Editing a minibinder against maestro heat-like repeat-containing protein family member 1

Target, from Mauremys reevesii (possibly a single domain of the protein): MDICRHLAKENAELLENLYSTTIASFSSSWEGIRAGAANLAGIILEHTDTQRMKWLDLEHLLMSLQVLEKDPSPTVQLVATELISDICPGRALGE

Starting binder, 85 residues: NDRPVPPARMAILLRKVHRALQVLAALEAAPTPGASIRIERELEKIARQAREIYRRFPTRLTGRLVGVTLAMRQAGRDGSKARRA

Predicted starting complex, target first:
Amino acid sequence: MDICRHLAKENAELLENLYSTTIASFSSSWEGIRAGAANLAGIILEHTDTQRMKWLDLEHLLMSLQVLEKDPSPTVQLVATELISDICPGRALGE
Amino acid sequence: NDRPVPPARMAILLRKVHRALQVLAALEAAPTPGASIRIERELEKIARQAREIYRRFPTRLTGRLVGVTLAMRQAGRDGSKARRA
Repeated sequence: MDICRHLAKENAELLENLYSTTIASFSSSWEGIRAGAANLAGIILEHTDTQRMKWLDLEHLLMSLQVLEKDPSPTVQLVATELISDICPGRALGE
Repeated sequence: NDRPVPPARMAILLRKVHRALQVLAALEAAPTPGASIRIERELEKIARQAREIYRRFPTRLTGRLVGVTLAMRQAGRDGSKARRA
């Protein structure tokens, strides 16, 4: 069974749904969930098809991550900073 | 050393992570002790799977996945102990 071809279309739907849950998780009171959500955003970005990126608002994601850079958890701060650097290497939109 | 990550294994694990996040969000809103124990056990399995994938396919992506699962496992533990802290 060729799971890879089947999952190419399911991956787009999975990634969109995961993105929605990920953004909602940025406001969790549990620091582990906030840090996990930031890392999940990175995974979603690495798997995103540009033709299917209309549901992915990179500017909104970047703004959300900038809030996480001020998170009380040093772990969340580090993940957010690293991911922002990945998204915008050499672009500082509100440093 | 740099081997491609199997897409099917990644998708399976991401679906488990997604459902676990939904469970954790529900527990944050309405805590139940039995569900807390079950999700902690599921998160342990998920973290083990992520580490196995990373060991076989050590990439930036699989490293992020390990980080996700470790953070979620810690959240489950902290939520159980520090709800009133």

The site is a mostly helical face of the target. It offers hydrophobic side chains (L14, L18, I33, L40, I43), exposed backbone at G32 and G36, and polar groups (N17, T21, N39, E46, H47), with a loop at one end carrying S28, S29 and W30. The starting binder covers it mainly with helices 1 and 3.

All structures and changes in binding described here are predictions, and none is measured. Each candidate is made from the best design so far, called the reference, and compared with it. Edits always refer to binder positions.

Candidate 1. Against the reference, H18A+G79V is predicted to make a much poorer binder. In the reference, binder H18 sits on helix 1, lies against target N17, L18 and T21, and hydrogen-bonds to T21. Binder G79, in helix 4, only grazes target W30. The candidate cannot be placed on the target with any confidence, so there are no new contacts to read. Alanine has neither the ring nor the polar atoms of histidine, which is a plausible cause, but the bulkier valine at 79 may also contribute. The starting design remains the reference.

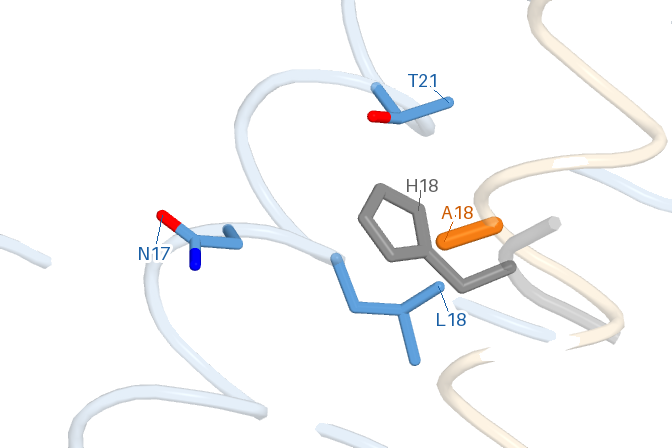
H18A beside target N17, L18 and T21, with the old side chain in gray, the new one in orange and the target's residues in blue. Throughout, dashed lines are the polar contacts of just the one model drawn; the text goes by what most predictions agree on, which may be fewer bonds.

Candidate 2. R60K is probably indistinguishable from the reference in predicted binding. Binder R60, on helix 3, forms a salt bridge with target D86, and lysine forms the same bridge. Nearby, binder R64 adds a hydrogen bond to target N39, with no evident benefit. Either long, positively charged side chain seems able to serve this acidic part of the target. The edit is not kept.

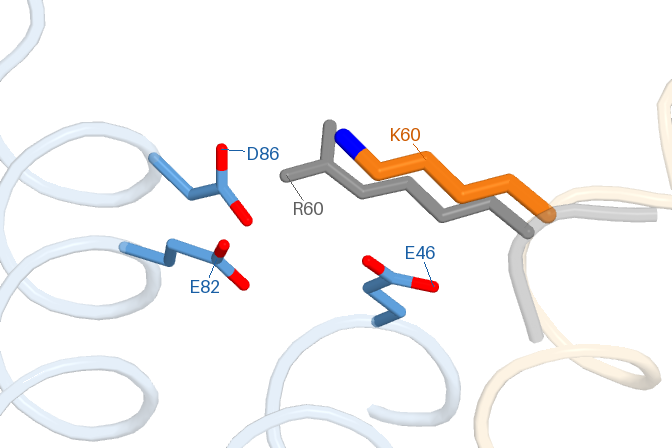
R60K with target E46, E82 and D86.

Candidate 3. E28D gives what is expected to be a stronger binder. Binder E28, on helix 1, reaches the target loop, hydrogen-bonding to S28 and S29 and to the S29 backbone while resting against S28 and W30. Aspartate gives up the contacts with S28 but holds those with S29 and W30. On helix 3, binder M72 now settles against target I33. The shorter side chain may secure the loop with less flexibility to lose, and may let the neighboring hydrophobic surfaces close up. This candidate becomes the reference.

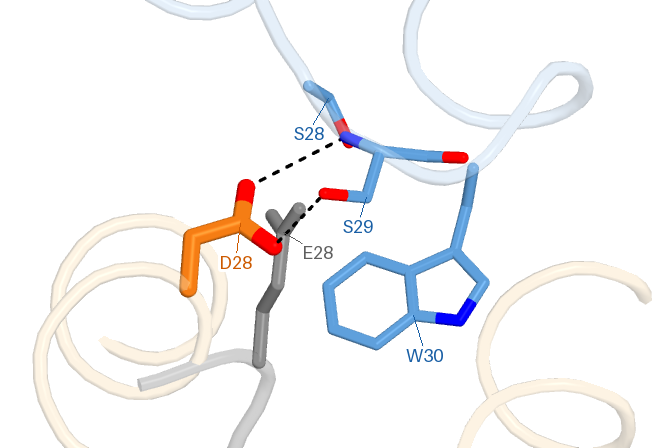
E28D with target S28, S29 and W30.

Candidate 4. For H18Y+L27A, the computed effect on binding is strongly unfavorable. Tyrosine still lies against target N17, L18 and T21, but the hydrogen bond to T21 is gone. Binder L27, also on helix 1, only brushed target W30, and alanine makes no lasting contact. Packing is lost elsewhere too: binder L14 from target L18, binder V68 from target G36, and binder A71 from target G32. Binder D28 gains a hydrogen bond to target S28. The larger ring may disturb the seating of both helices, although its effect cannot be separated from the loss of the leucine. Neither edit is kept.

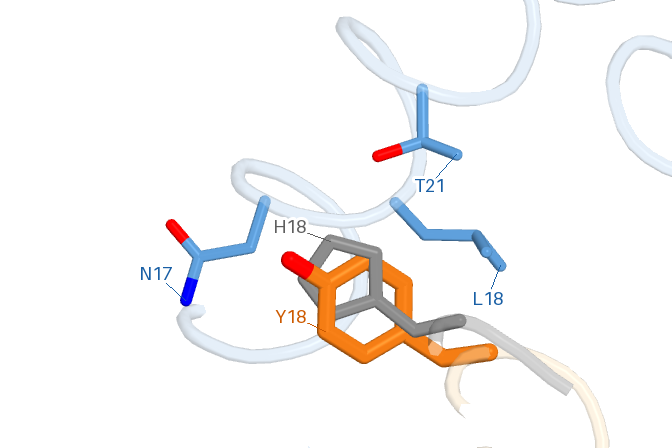
H18Y with target N17, L18 and T21.

Candidate 5. The H18L+D28E variant's affinity is estimated to be lower than that of the reference. Leucine covers the same target residues as histidine, N17, L18 and T21, but cannot hydrogen-bond to T21. Glutamate at 28 recovers its original contacts with the target loop, and binder M72 comes away from target I33. Because D28E undoes the gain of candidate 3, it could explain the decline by itself, so the cost of H18L remains uncertain. The reference stands.

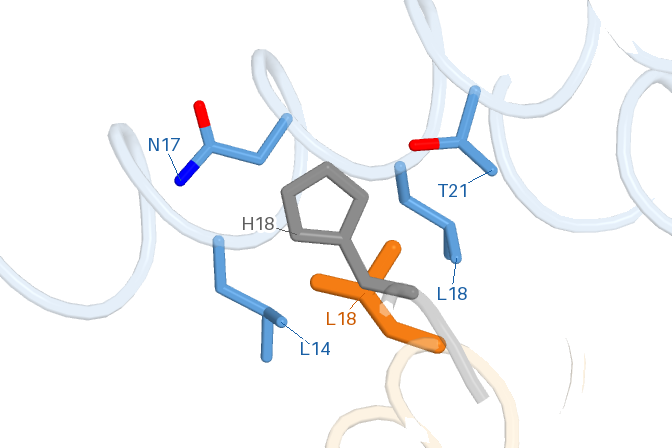
H18L with target L14, N17, L18 and T21.

Candidate 6. Q22R does essentially nothing to predicted binding. Binder Q22, on helix 1, makes only glancing contact with target T21, and arginine does the same. The new positive charge finds no partner, which fits a position at the rim of the interface. The edit is dropped.

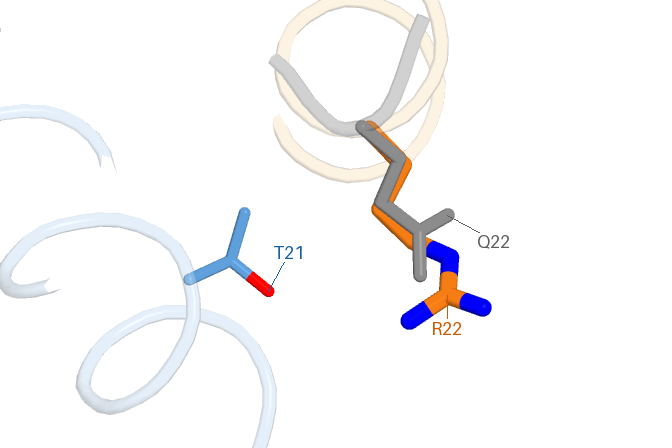
Q22R with target T21.

Candidate 7. P6S is predicted to leave binding about where it is in the reference. Position 6 is in the loop ahead of binder helix 1, and neither proline nor serine keeps a contact with the target. The interface appears not to depend on the stiffness that proline supplies here. The reference is unchanged.

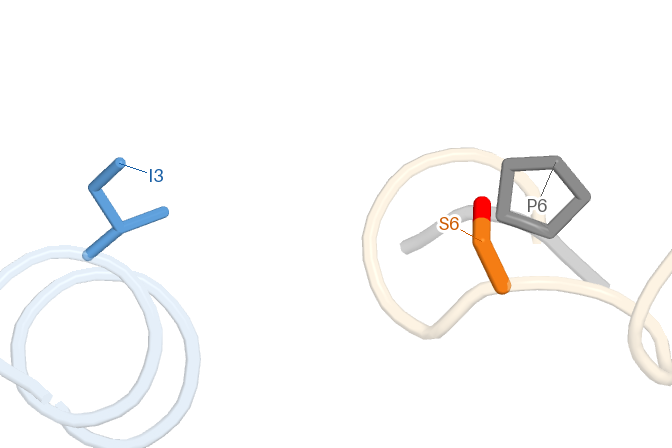
P6S with target I3.

Candidate 8. R9K+V17I is modelled as probably tighter than the reference. Both edits are on helix 1. Position 9 has no sustained target contact as either arginine or lysine. Binder V17 lightly touches target L40, and isoleucine, one carbon larger, lightly touches both L18 and L40. Binder D28 also picks up a hydrogen bond to target S28. Better filling of the space between the target leucines is a reasonable explanation, but the contacts are faint and neither edit is tested alone. Both are carried into the new reference.

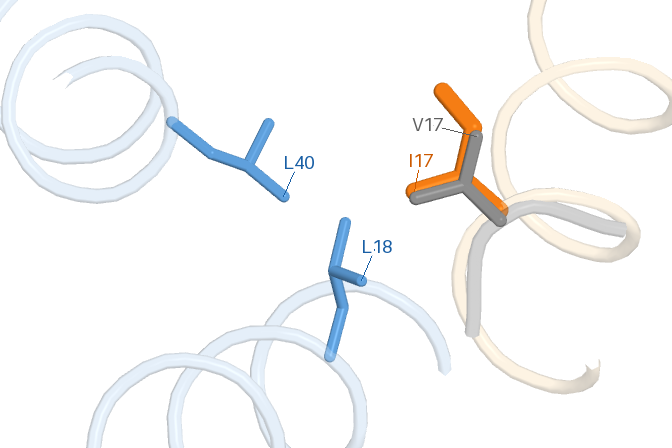
V17I with target L18 and L40.

Candidate 9. F57H+R73I yields a binder expected to be much weaker. Binder F57 is in a loop and R73 is on helix 3, and neither position holds a target contact before or after. The changes appear elsewhere. Binder L24 and M72 both lose target I33, while binder M10 gains packing on target H47, binder I17 firms up against target L40, and binder R15 forms a salt bridge with target E10. The edits may act through the binder's own fold, shifting it away from I33, but the contacts do not show how. Neither is kept.

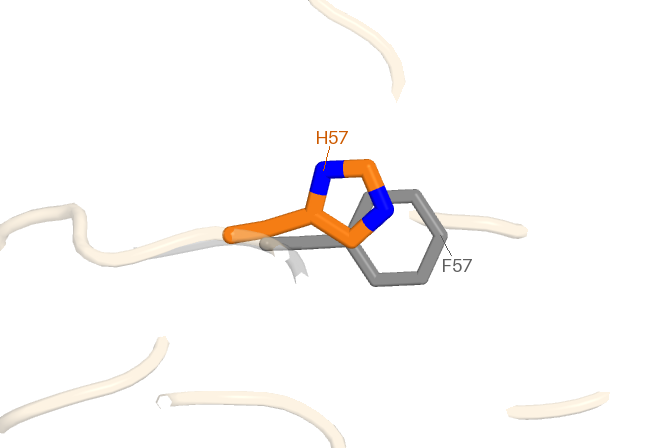
F57H, with the old binder laid onto the new pose and no target residue close enough to be drawn.

Candidate 10. For L61F+A71S, the predicted effect on binding is strongly unfavorable. Both positions are on helix 3. Binder L61 lies against target I3 and H47, whereas phenylalanine lies against I43 and H47. Binder A71 rests on target G32, but serine finds no stable contact in this model. Binder M72 also loses target I33, and binder D78 loses target W30. A bulky ring at one end of the helix might lift the other end off the target, though this pair alone cannot assign the cause. The reference stays as it is.

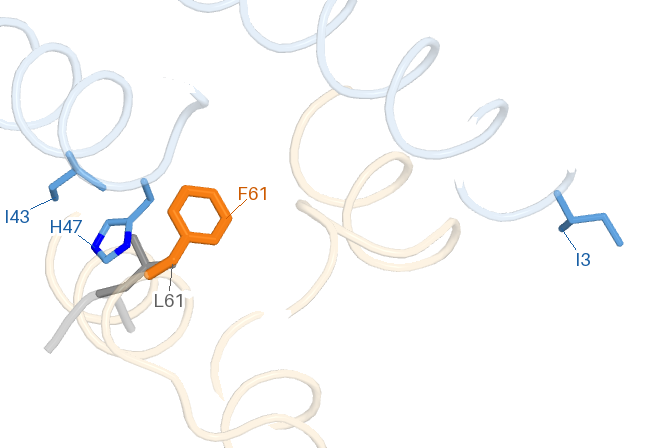
L61F with target I3, I43 and H47.

Candidate 11. The H18L+F57H variant's affinity is estimated to be far below that of the reference. Leucine again keeps the packing on target N17, L18 and T21 without the hydrogen bond to T21. Position 57 remains clear of the target, and binder D28 loses its bond to target S28. F57H is also present in the large decline of candidate 9, so the phenylalanine may support the binder's structure. Either edit could be costly here, and both are discarded.

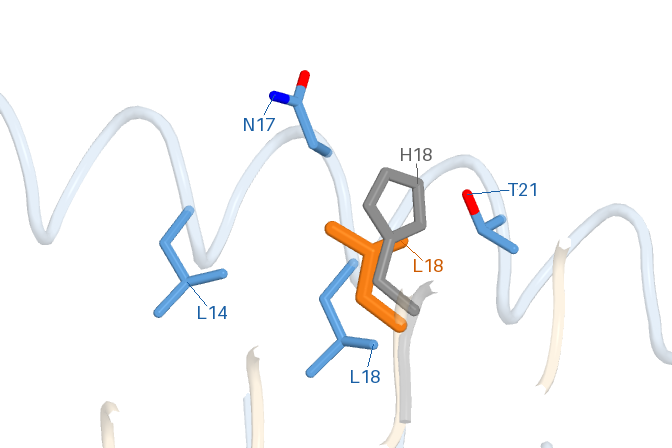
H18L with target L14, N17, L18 and T21.

Candidate 12. A50L sharply reduces predicted binding. Position 50, on helix 2, makes no persistent target contact with either side chain. Even so, contacts change around the target loop: binder D28 loses its bond to target S28 while gaining packing on W30, binder M72 leaves target I33, and binder D78 leaves W30. As the only edit, A50L accounts for the decline, evidently by an indirect route. Leucine may crowd the space between the binder's helices and alter the face they present. Alanine is retained.

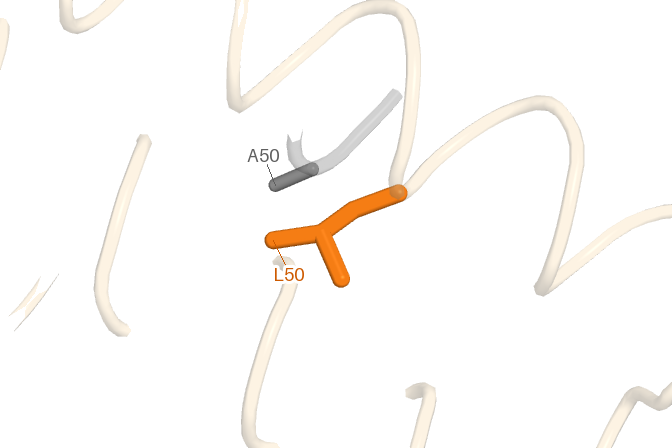
A50L, with no target residue close enough to be drawn.

Candidate 13. Against the reference, G34A is predicted to leave an essentially unchanged binder. This helix 2 position is out of contact with the target in both forms, and the added methyl group seems to be tolerated. The hydrogen bond from binder D28 to target S28 disappears without apparent cost, suggesting that it is dispensable. The edit is not adopted.

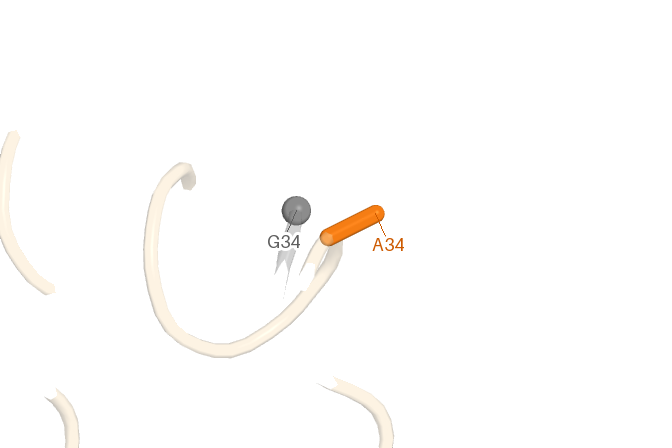
G34A, with no target residue close enough to be drawn.

Candidate 14. P7H+H18I is probably looser than the reference, according to the prediction. Binder P7, at the start of helix 1, lies against target H6. Histidine keeps that contact, hydrogen-bonds to H6 and also reaches target I3. Isoleucine at 18 covers target N17, L18 and T21 but offers T21 no hydrogen bond. Binder L14 loses target L18, and binder D28 loses its bonds to target S28 and the S29 backbone. The additions at one end of the helix apparently do not repay the losses along the rest, whichever edit causes them. Neither is kept.

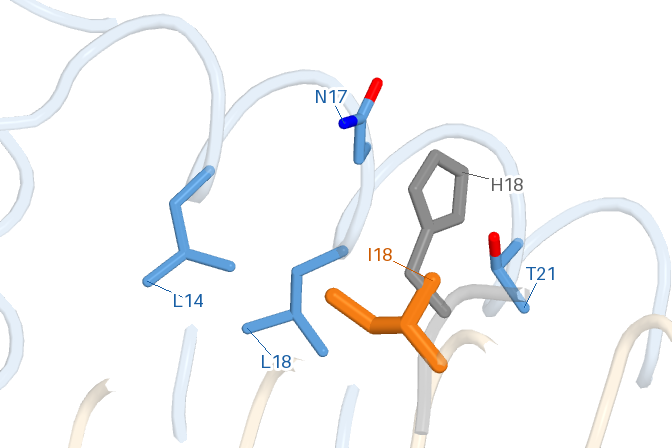
H18I with target L14, N17, L18 and T21.

Candidate 15. P4L+P7E leaves what is computed to be about an equally good binder. Binder P4, in the opening loop, just brushes target H6, and leucine has no regular contact. Glutamate at 7 trades proline's contact with target H6 for one with target L7, and sits near the like charge of target E10. That repulsion may be weak or offset by the new packing. The binder's N-terminal end again looks tolerant, and the reference stands.

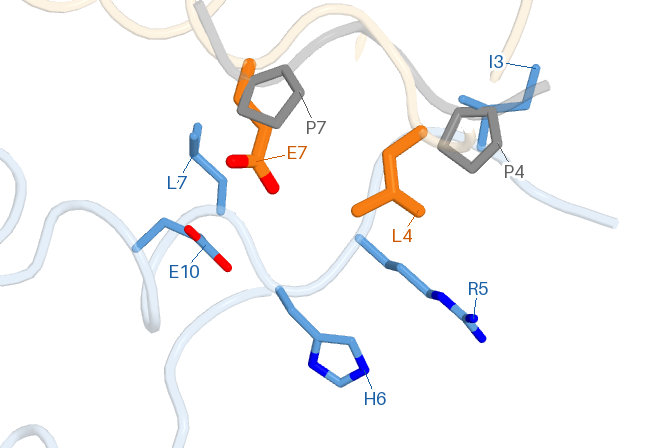
P7E and P4L with target I3, R5, H6, L7 and E10.

Candidate 16. For A71S+A75K, the predicted effect on binding is favorable. Binder A71 only rests on target G32, while serine now hydrogen-bonds to the backbone of G32 and G36. Glycines leave the backbone accessible, which suits a small hydroxyl-bearing side chain. Binder A75, in the loop after helix 3, lies against target W30, G32 and I33, whereas lysine only skims W30. Binder D28 loses its bond to target S28, and binder D78 loses W30. The serine bonds are an appealing explanation, but the same serine makes none alongside L61F in candidate 10. Its value may depend on how the helix sits, and A75K may help with that. Both edits enter the reference.

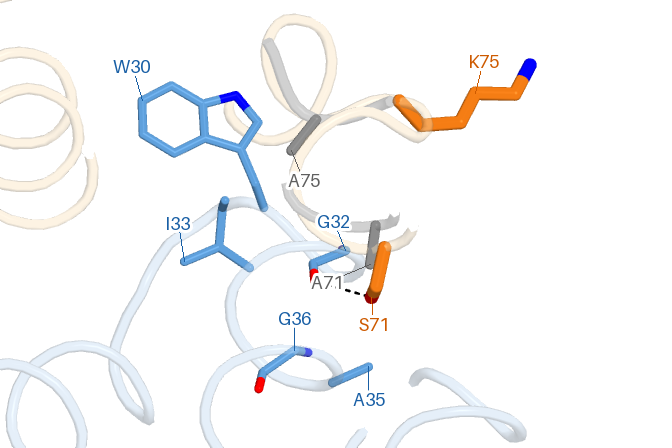
A75K and A71S with target W30, G32, I33, A35 and G36.

Candidate 17. The I53F+Y54F variant's affinity is estimated to be much lower than that of the reference. Neither helix 2 position has a steady target contact beforehand. Afterward, F53 still has none, but F54 lies against target I43 and H47, and the whole binder shifts on the target. Binder L14 loses target L18, binder L65 loses target I43, and binder V68 loses target G36. Extra bulk at 53 or the missing hydroxyl at 54 may rearrange the helices, so that the new contact comes at the expense of established ones. Neither edit is kept.

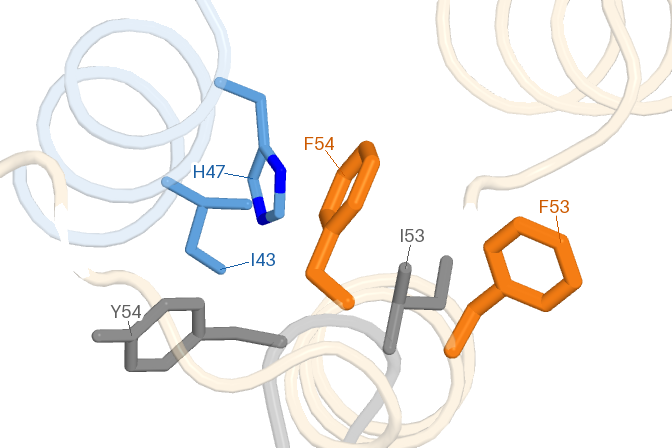
Y54F and I53F with target I43 and H47, the old binder laid onto the new pose.

The best design overall is candidate 16, which carries R9K+V17I+E28D+A71S+A75K. It is predicted to bind far better than the starting design, and its interface is modelled with confidence.

Final binder: NDRPVPPAKMAILLRKIHRALQVLAALDAAPTPGASIRIERELEKIARQAREIYRRFPTRLTGRLVGVTLSMRQKGRDGSKARRA

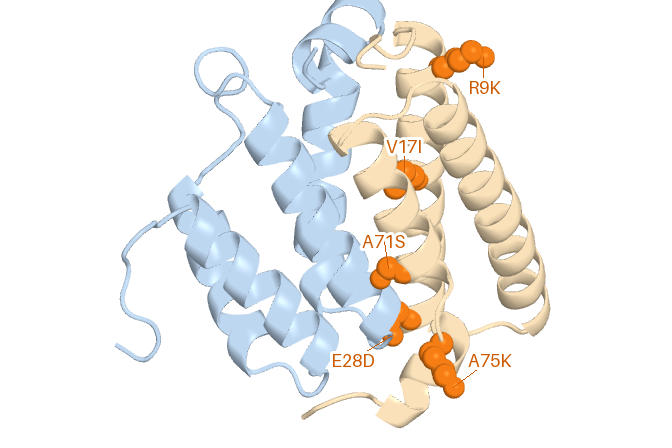
The whole final complex, with the target in pale blue, the binder in pale orange and the side chains that differ from the start as orange spheres.

On binder helix 1, the predictions favor histidine at 18, which both covers target N17, L18 and T21 and hydrogen-bonds to T21. Every candidate that replaces it fares worse, although each carries a second edit. Around it, binder leucines 14, 21 and 24 meet target L18, T21 and I33 respectively, and isoleucine at 17 belongs to a favorable pair. The clearest single preference is for aspartate over glutamate at 28, bonding to target S29 and its backbone.

On helix 3, the favored design has positive side chains at 60 and 64, both finally paired with target E46, and lysine does as well as arginine at 60 where tested. Hydrophobic residues fill the middle: binder L61 on target H47, L65 on I43, V68 on G36, N39 and L40, and M72 on I33. Serine at 71, introduced together with lysine at 75, suits the exposed backbone of target G32 and G36.

The predictions argue against leucine at 50 and, less directly, against aromatic bulk at 61, the I53F+Y54F pair and histidine at 57. The edits tried at 4, 6, 7, 22 and 34 bring no predicted gain. New contacts at the margins appear to be worth little when they come with a loss of packing on target L18, I33 or G36.